# Side-chain changes in a minibinder against a Bacillales AMP-binding protein

Target sequence: MDIIGERTIIDLLHEKCRLHGDKPFLVFEDNNKKTTMYTYQTFLQKVNKFSRVLLDLGIQKGDRVTLHLPNGSDFIVCWFSLAKVGAVMVPTNILSTANEMEYTIAHSESVLLITEEGYLEKFQSIQSKLPNLKKNIVKPLQK

Starting binder sequence: DDDDDDDDDDALGDPFWWLSPNGRPVEVRYTRDNDAVIDVPRDSNPFVAVLFAVFDRFLHDGLIRIRVRDN

The two are predicted to dock like this:
């Protein structure tokens, strides 16, 4: 679902920014009732910033990238950022065990794992078994 | 006239359920301004339903509110 014809979801985001840049698009309310709001423009800024992080890590078009993130705006930012660089998102359930994650990462041939610090221990015991996996990323930048 | 439209911002409607790929229900509710509220469990990721809801709102220039709920 990431591509419609020759248009990607990031192409659509750019169009929305041109037409409605200041319009609220995404509101995230965490389990402490704290809200974060993104307009199309502020959301695109986050996407561009994280896309630069991905490029600096050497992510190339067609690379598979496993996401192990709870629900939240960071997950959505990662989705659009991966689409922008042409990478393939491999989403996962945060309830998956280390063994299930080893299988998923290996069979997807993911080169990068994006996750949060709270889940890192799950991956420490299996990282040596995943030779294609070059780097982990602790939760994306909050600034 | 405008009072006949039940999707004004005076209340969220009854939940509308989406099944995720793993069979878990996902609550999606709409407001009068064609905005959507999706309630997601804290400890699971109903990934397909979230992506569909975001994409659907994106196509309609609507706001999507994602709310984390404890089980």
């Amino acid at each position: 679902m990431d591509i419609i014809g020759e248009r990607t979801i990031i192409d659509l985001l750019h169009e929305k920014c041109r037409l409605h840049g200041d319009k609220p698009f995404l509101v995230f309310e965490d389990n402490n009732k704290k809200t974060t709001m993104y307009t199309y423009q502020t959301f695109l800024q986050k996407v561009n910033k994280f896309s630069r992080v991905l490029l600096d890590l050497g992510i190339q078009k067609g690379d598979r990238v496993t996401l192990h993130l709870p629900n939240g705006s960071d997950f959505i930012v990662c989705w659009f950022s991966l689409a922008k660089v042409g990478a393939v998102m491999v989403p996962t359930n945060i309830l998956s065990t280390a063994n299930e994650m080893e299988y998923t990462i290996a069979h997807s041939e993911s080169v990068l794992l994006i996750t949060e610090e709270g889940y890192l221990e799950k991956f420490q015991s299996i990282q040596s078994k995943l030779p294609n996996l070059k780097k982990n990323i602790v939760k994306p930048l909050q600034k | 006239d405008d009072d006949d439209d039940d999707d004004d911002d005076d209340a969220l409607g009854d939940p509308f359920w989406w099944l995720s790929p793993n069979g878990r229900p996902v609550e999606v509710r709409y407001t009068r301004d064609n905005d959507a509220v999706i309630d997601v469990p804290r400890d699971s990721n109903p990934f397909v339903a979230v992506l569909f809801a975001v994409f659907d709102r994106f196509l309609h220039d609507g706001l999507i509110r994602i709310r984390v709920r404890d089980n």

The target was an AMP-binding protein from Bacillales, possibly a single domain of it, and the binder had 71 residues. All structures and binding effects described here were predicted by computation, and none was measured in a laboratory.

The site had three parts. The binder's helix lay across a hydrophobic face that included target Leu12, Phe75, Trp79, Phe80 and Pro91. The binder strand from Leu63 to Arg69 paired through backbone hydrogen bonds with target Phe25, Val27 and Glu29. The binder loop leading into the helix sat against target Asn71.

Each step was made on the best design so far, called the baseline, and compared with it.

## The helix and its flanking loop and strand

Step 1 was P46A+F58L, and predicted affinity improved over the starting design. Binder Leu58 kept the phenylalanine's contacts with target Leu12, Leu13, Phe25, Tyr40 and Phe80 but gave up those with Lys16. Further along the helix, binder Leu51 reached target Phe75, and binder Val54 reached target Ile76. Position 46 only grazed target Asn71 before and after. The smaller leucine may have let the helix settle, though neither change was tested alone. Both entered the baseline.

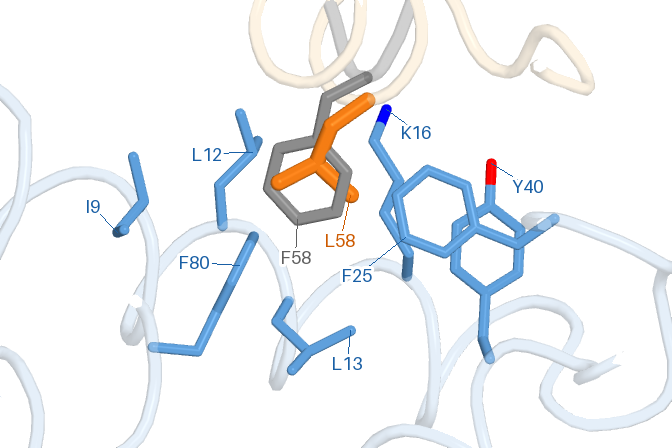
F58L among target Leu12, Leu13, Lys16, Phe25, Tyr40 and Phe80, with the old side chain gray, the new one orange and target residues blue. In every panel, a dashed line is a polar contact in that particular model; a bond that most other predictions lack is treated as absent in the text.

In step 2, modeling suggested that A46G+L58V cost the binder affinity. Binder Val58 held none of the leucine's hydrophobic contacts, Gly46 made no lasting contact, and the binder shifted on the target. Valine was probably too short to reach the patch around target Phe25 and Phe80, and glycine may also have loosened the loop.

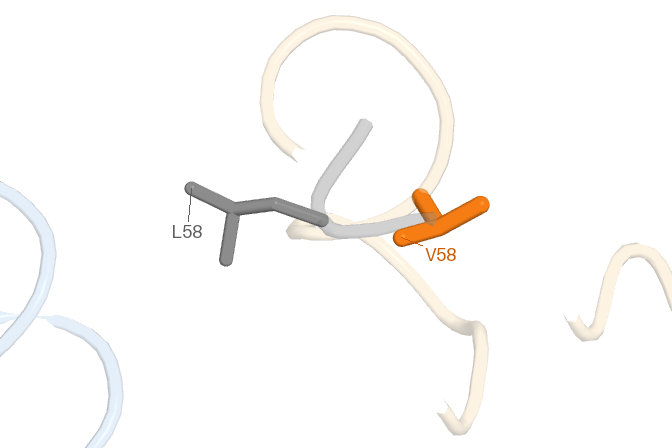
L58V, with the old binder laid onto the new pose and no target residue near enough to draw.

Step 3, L63Y+V68A, was computed to be strongly affinity-reducing. Binder Leu63 had rested against target Pro24 and Val27, and binder Val68 against target Phe28 and Asp30. The variant could not be placed reliably, so there were no new contacts to show whether the bulkier tyrosine or the shorter alanine mattered more.

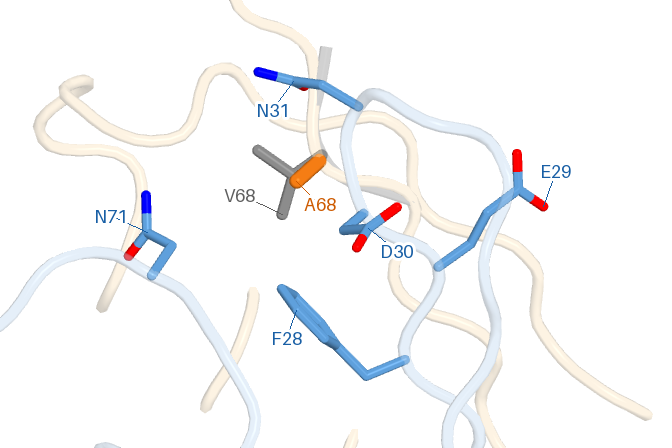
V68A beside target Phe28, Glu29, Asp30, Asn31 and Asn71.

Per the model, binding after N45H+F47L in step 4 moved downward. Binder Leu47 still met target Phe75 and Pro91, but binder His45 only brushed target Asn93, where the asparagine had sat snugly. Binder Ser44 also lost its backbone hydrogen bond to target Asn71. A disturbed loop or a smaller hydrophobic surface at position 47 could have been responsible.

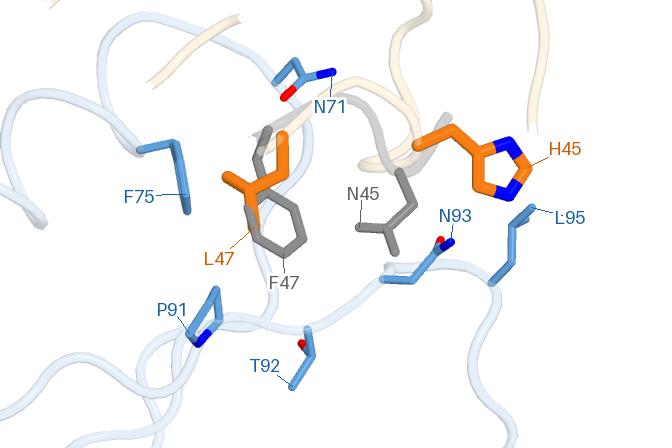
F47L and N45H near target Asn71, Phe75, Pro91 and Asn93.

In step 5, the V54I+L58F+R67G variant showed greatly reduced predicted binding. In the baseline, binder Val54 touched target Ile76, Trp79 and Phe80, binder Leu58 filled the adjoining patch, and binder Arg67 lay along target Glu29. No dependable pose emerged for the variant, so crowding under the helix and a floppier strand both remained guesses.

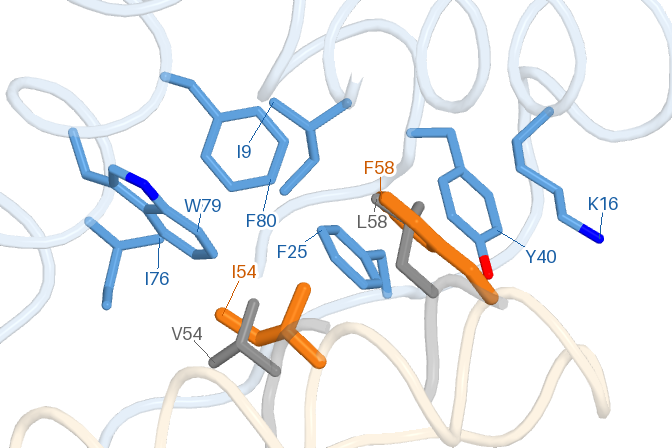
L58F and V54I with target Phe25, Tyr40, Ile76, Trp79 and Phe80.

The S44T+F47T+R67E variant of step 6 was predicted to engage the target far less strongly than the baseline did. Binder Thr44 lost the serine's hydrogen bonds to target Asn71. Binder Thr47 kept target Phe75 but fell short of Pro91, and binder Glu67 put a negative charge beside target Glu29, probably repelling it. Any of the three could have contributed.

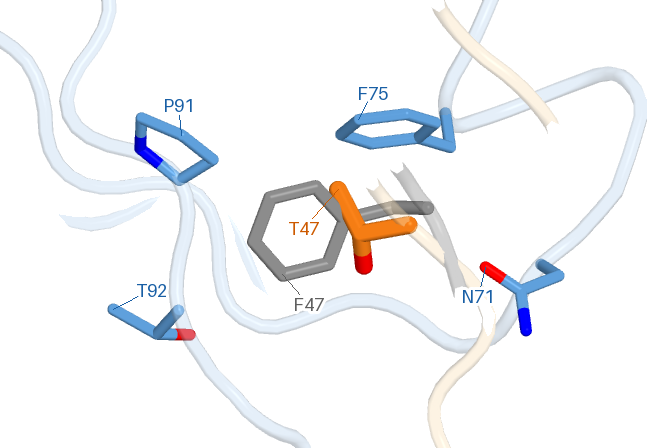
F47T beside target Asn71, Phe75, Pro91 and Thr92.

Step 7 was A46Y+V54M, and predicted affinity diminished sharply. Binder Tyr46, like the alanine, hardly met target Asn71. Binder Met54 kept target Ile76 and Phe80 but exchanged Trp79 for Phe25, and binder Asp61 lost a hydrogen bond to target His20. The long methionine may have fitted poorly where compact valine had sat, though the tyrosine could not be ruled out.

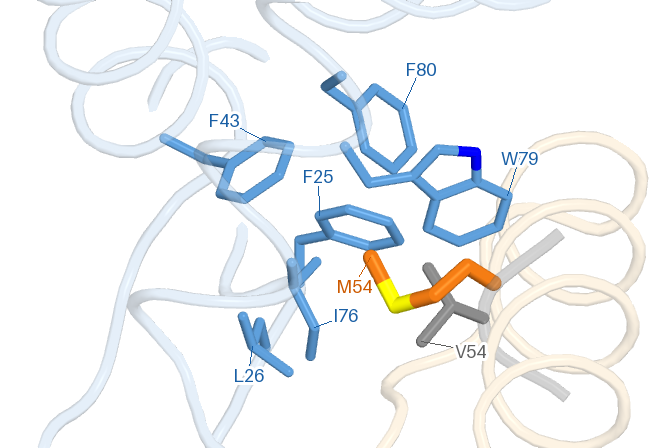
V54M among target Phe25, Leu26, Ile76, Trp79 and Phe80.

Modeling of step 8 suggested that, upon F47V+L63K, the binder lost much of its affinity. Binder Val47 touched target Phe75 but no longer Pro91, while binder Lys63 kept target Pro24 and Val27 and added Phe25. As in step 6, a short side chain at position 47 seemed the likelier cause.

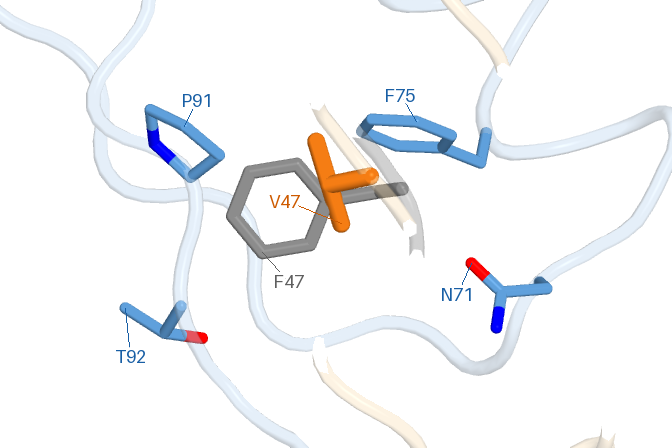
F47V near target Asn71, Phe75, Pro91 and Thr92.

## The paired strand and the helix beside it

Step 9, D61G+I66L+R69F, was computed to be affinity-enhancing. Binder Leu66 preserved the backbone pairing with target Val27 and Glu29 and stayed against Phe28, while trading target Leu26 for Gly72. Binder Gly61 and Phe69 made only glancing contacts, giving up salt bridges to target Lys16 and Glu29, respectively. Elsewhere, binder Arg42 gained backbone hydrogen bonds with target Asn71 and contact with Asn31. The closer loop may have outweighed the lost charge pairs, which often add little when exposed to water. All three changes were carried forward.

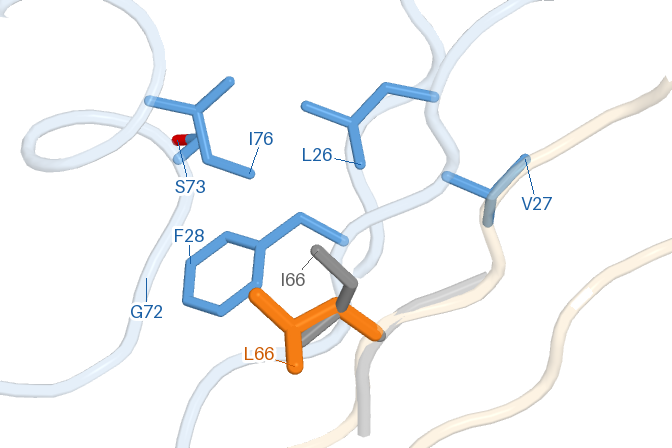
I66L with target Leu26, Val27, Phe28 and Gly72.

Per the model, V54S+I64L in step 10 moved binding steeply downward. Binder Ser54 lost the valine's hold on target Ile76, Trp79 and Phe80. Binder Leu64 kept the strand's hydrogen bonds and target Leu26, though it no longer leaned on Phe25. A small polar group facing a hydrophobic surface was the more plausible source of the loss.

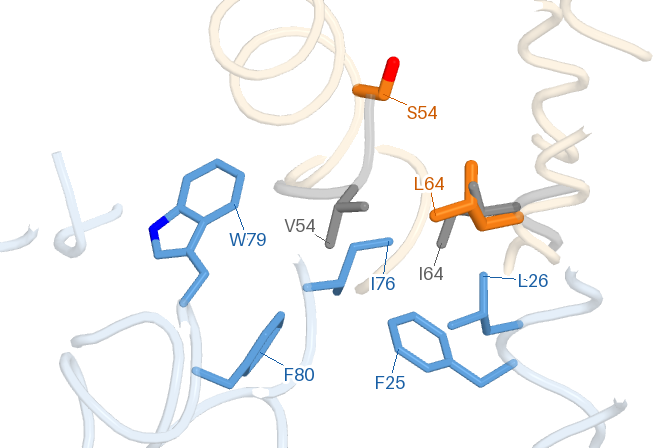
I64L and V54S among target Phe25, Leu26, Ile76, Trp79 and Phe80.

In step 11, the L59E+L63K+I64L variant showed essentially unchanged predicted binding. Binder Glu59 only skimmed target Leu12 and Lys16, where the leucine had pressed against Leu12. Binder Lys63 kept target Pro24, Phe25 and Val27, and binder Leu64 kept the backbone pairing. The baseline stayed as it was, but the tolerance of I64L here pointed further toward V54S in step 10.

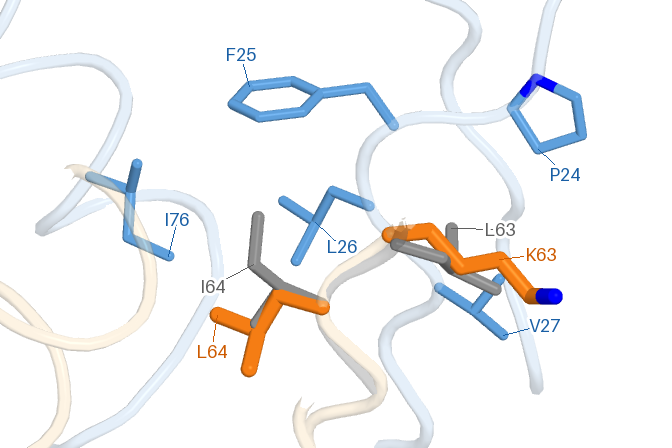
L63K and I64L along target Pro24, Phe25, Leu26 and Val27.

The L51I+L63K variant of step 12 was predicted to engage the target more strongly than the baseline did. Binder Ile51 met target Phe75 and Trp79 just as leucine had. Binder Lys63 lay over target Pro24, Phe25 and Val27, presumably using its hydrocarbon stem, and dropped the contact with Leu26. The contacts did not explain the gain. Both changes joined the baseline.

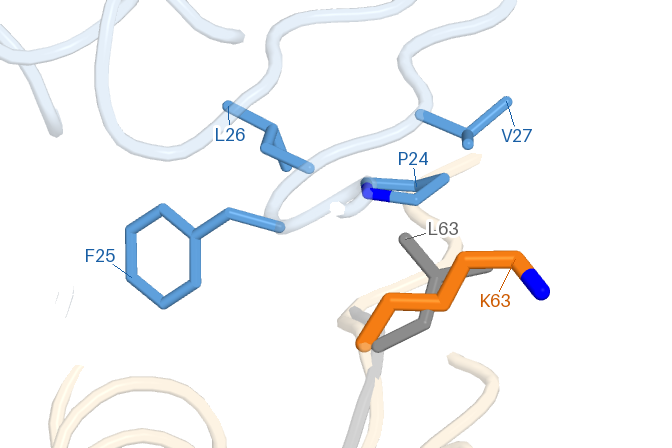
L63K beside target Pro24, Phe25, Leu26 and Val27.

## The strand tip near target Asn31, the loop and the helix

Step 13 was D5E+V50L+V68Q, and predicted affinity diminished. Binder position 5 had no stable contact in either form, and binder Leu50 touched target Asn71 where valine had touched Ile76. Binder Gln68 stayed against target Phe28, Asp30 and Asn31 and added hydrogen bonds to the backbone of target Asn31 and Asn71, but binder Arg42 lost its contact with Asn31. The new bonds may not have repaid the cost of stripping water from the amide, or the loss may have come from position 50.

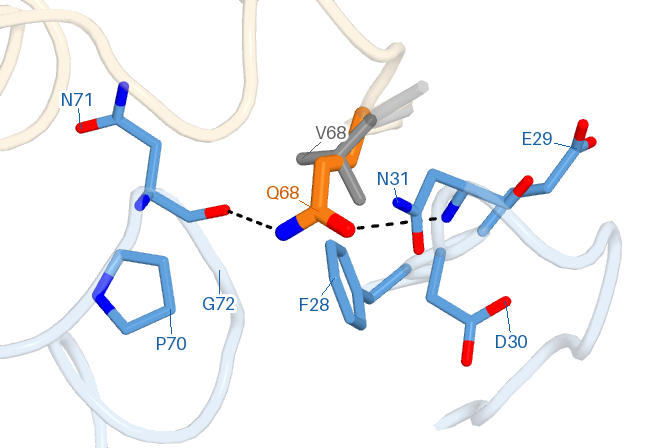
V68Q among target Phe28, Asp30, Asn31, Pro70, Asn71 and Gly72.

For step 14, modeling suggested a large loss of affinity upon N45L+V68Q. Binder Leu45 touched target Asn93 as the asparagine had, and binder Gln68 repeated its new hydrogen bonds. However, binder Arg42 and Ser44 both lost hydrogen bonding to target Asn71. Asparagine often shapes the turn into a helix, so binder Asn45 may have been holding this loop in place.

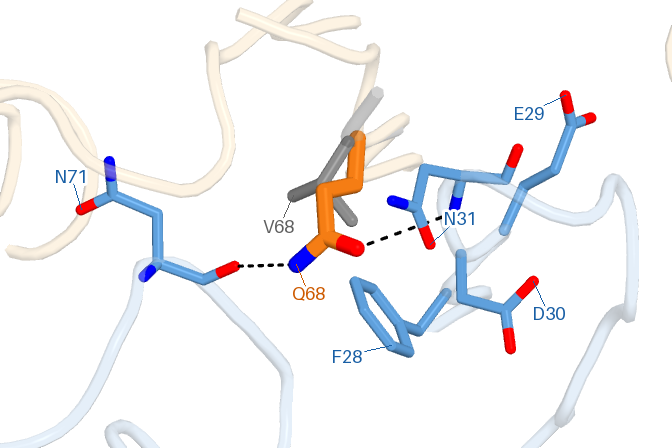
V68Q near target Phe28, Glu29, Asp30, Asn31 and Asn71.

Step 15, V54S+V68Q, was strongly affinity-reducing in the model. Binder Ser54 retained target Trp79 but lost Ile76 and Phe80, while binder Gln68 behaved as before. Together with step 10, this suggested that position 54 needed a hydrophobic side chain, although serine was never tried alone.

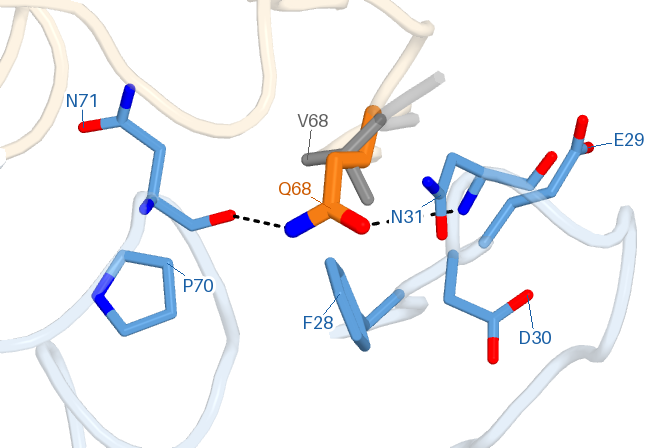
V68Q with target Phe28, Asp30, Asn31, Pro70 and Asn71.

Modeled binding after I51V+L58P in step 16 moved far downward. Binder Val51 kept target Trp79 but lost Phe75. Binder Pro58 left target Leu12, Phe25 and Phe80, and the binder changed position. Proline lacks the backbone hydrogen that a helix uses for bonding, so it probably distorted the helix as well as vacating the patch.

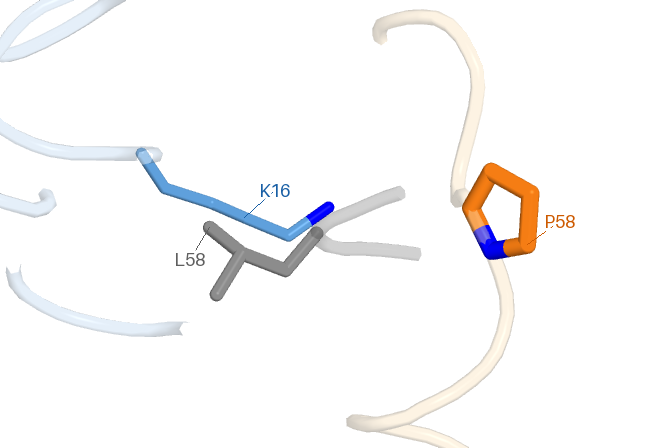
L58P near target Lys16, with the old binder laid onto the new pose.

In step 17, the F47D+V68Q variant showed greatly reduced predicted binding. Binder Asp47 made a backbone hydrogen bond to target Asn71 but abandoned the ring's contacts with target Phe75, Pro91 and Thr92. Binder Arg42 lost its backbone bonds to target Asn71, while binder Gln68 bonded as before. A carboxylate appeared ill suited to this largely nonpolar spot.

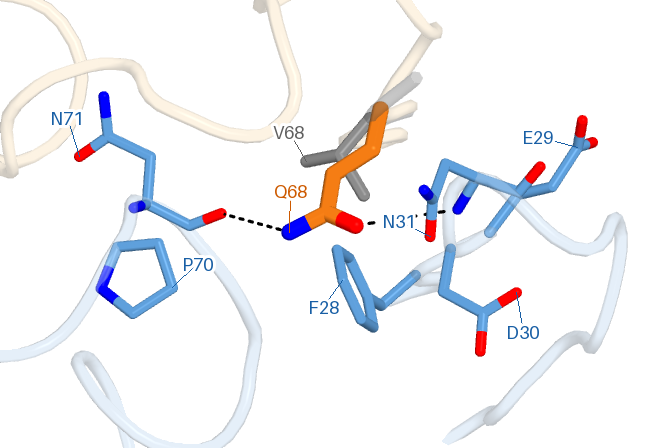
V68Q beside target Phe28, Glu29, Asn31, Pro70 and Asn71.

The D9E+N45L+V68Q variant of step 18 was predicted to engage the target far less strongly than the baseline did. Binder position 9 made no lasting contact as either acid. The rest mirrored step 14, with binder Arg42 and Ser44 again losing hydrogen bonds to target Asn71, so the same loop disturbance was a likely cause.

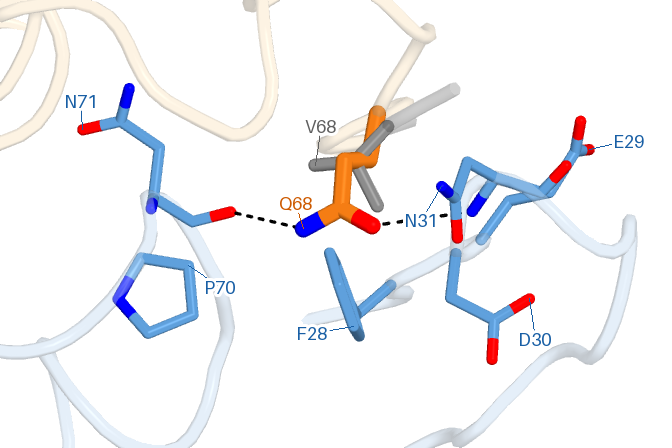
V68Q against target Phe28, Glu29, Asp30, Asn31, Pro70 and Asn71.

## The whole interface

The best design was the one from step 12, carrying P46A+L51I+F58L+D61G+L63K+I66L+R69F. It was predicted to bind far better than the starting design, and its interface was modeled with confidence.

Final binder sequence: DDDDDDDDDDALGDPFWWLSPNGRPVEVRYTRDNDAVIDVPRDSNAFVAVIFAVFDRLLHGGKIRLRVFDN

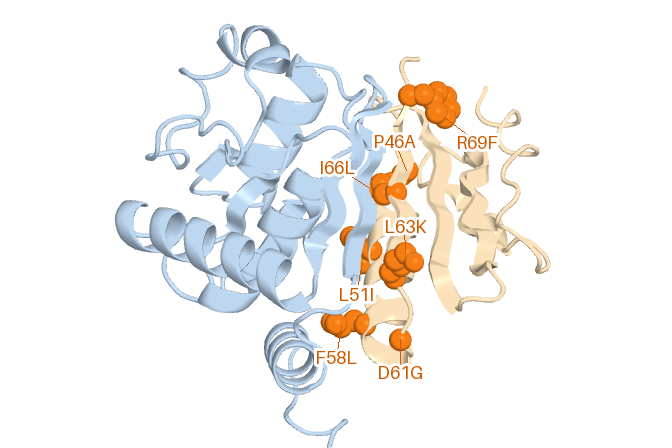
The whole final complex, with the target pale blue, the binder pale orange and the side chains that differ from the start as orange spheres.

The predictions favored a helix with closely sized hydrophobic side chains. These were an aromatic ring at binder position 47 against target Phe75 and Pro91, isoleucine at 51 against target Phe75 and Trp79, compact valine at 54 against target Ile76, Trp79 and Phe80, and leucine at 58 against target Leu12, Phe25 and Phe80.

They also favored a strand paired with target Phe25, Val27 and Glu29, with aliphatic residues at binder positions 64 and 66, valine at 68 and room for lysine at 63. In the loop, the favored design kept binder Asn45, with Arg42 and Ser44 hydrogen-bonded to target Asn71. The salt bridges from binder positions 61 and 69 appeared dispensable.

Because changes always came in groups, the features to avoid were inferred. The predictions disfavored variants with smaller or polar residues at binder position 47, serine or larger side chains at 54, valine or proline at 58, a replacement for Asn45, alanine or glutamine at 68, or an acid at 67 facing target Glu29.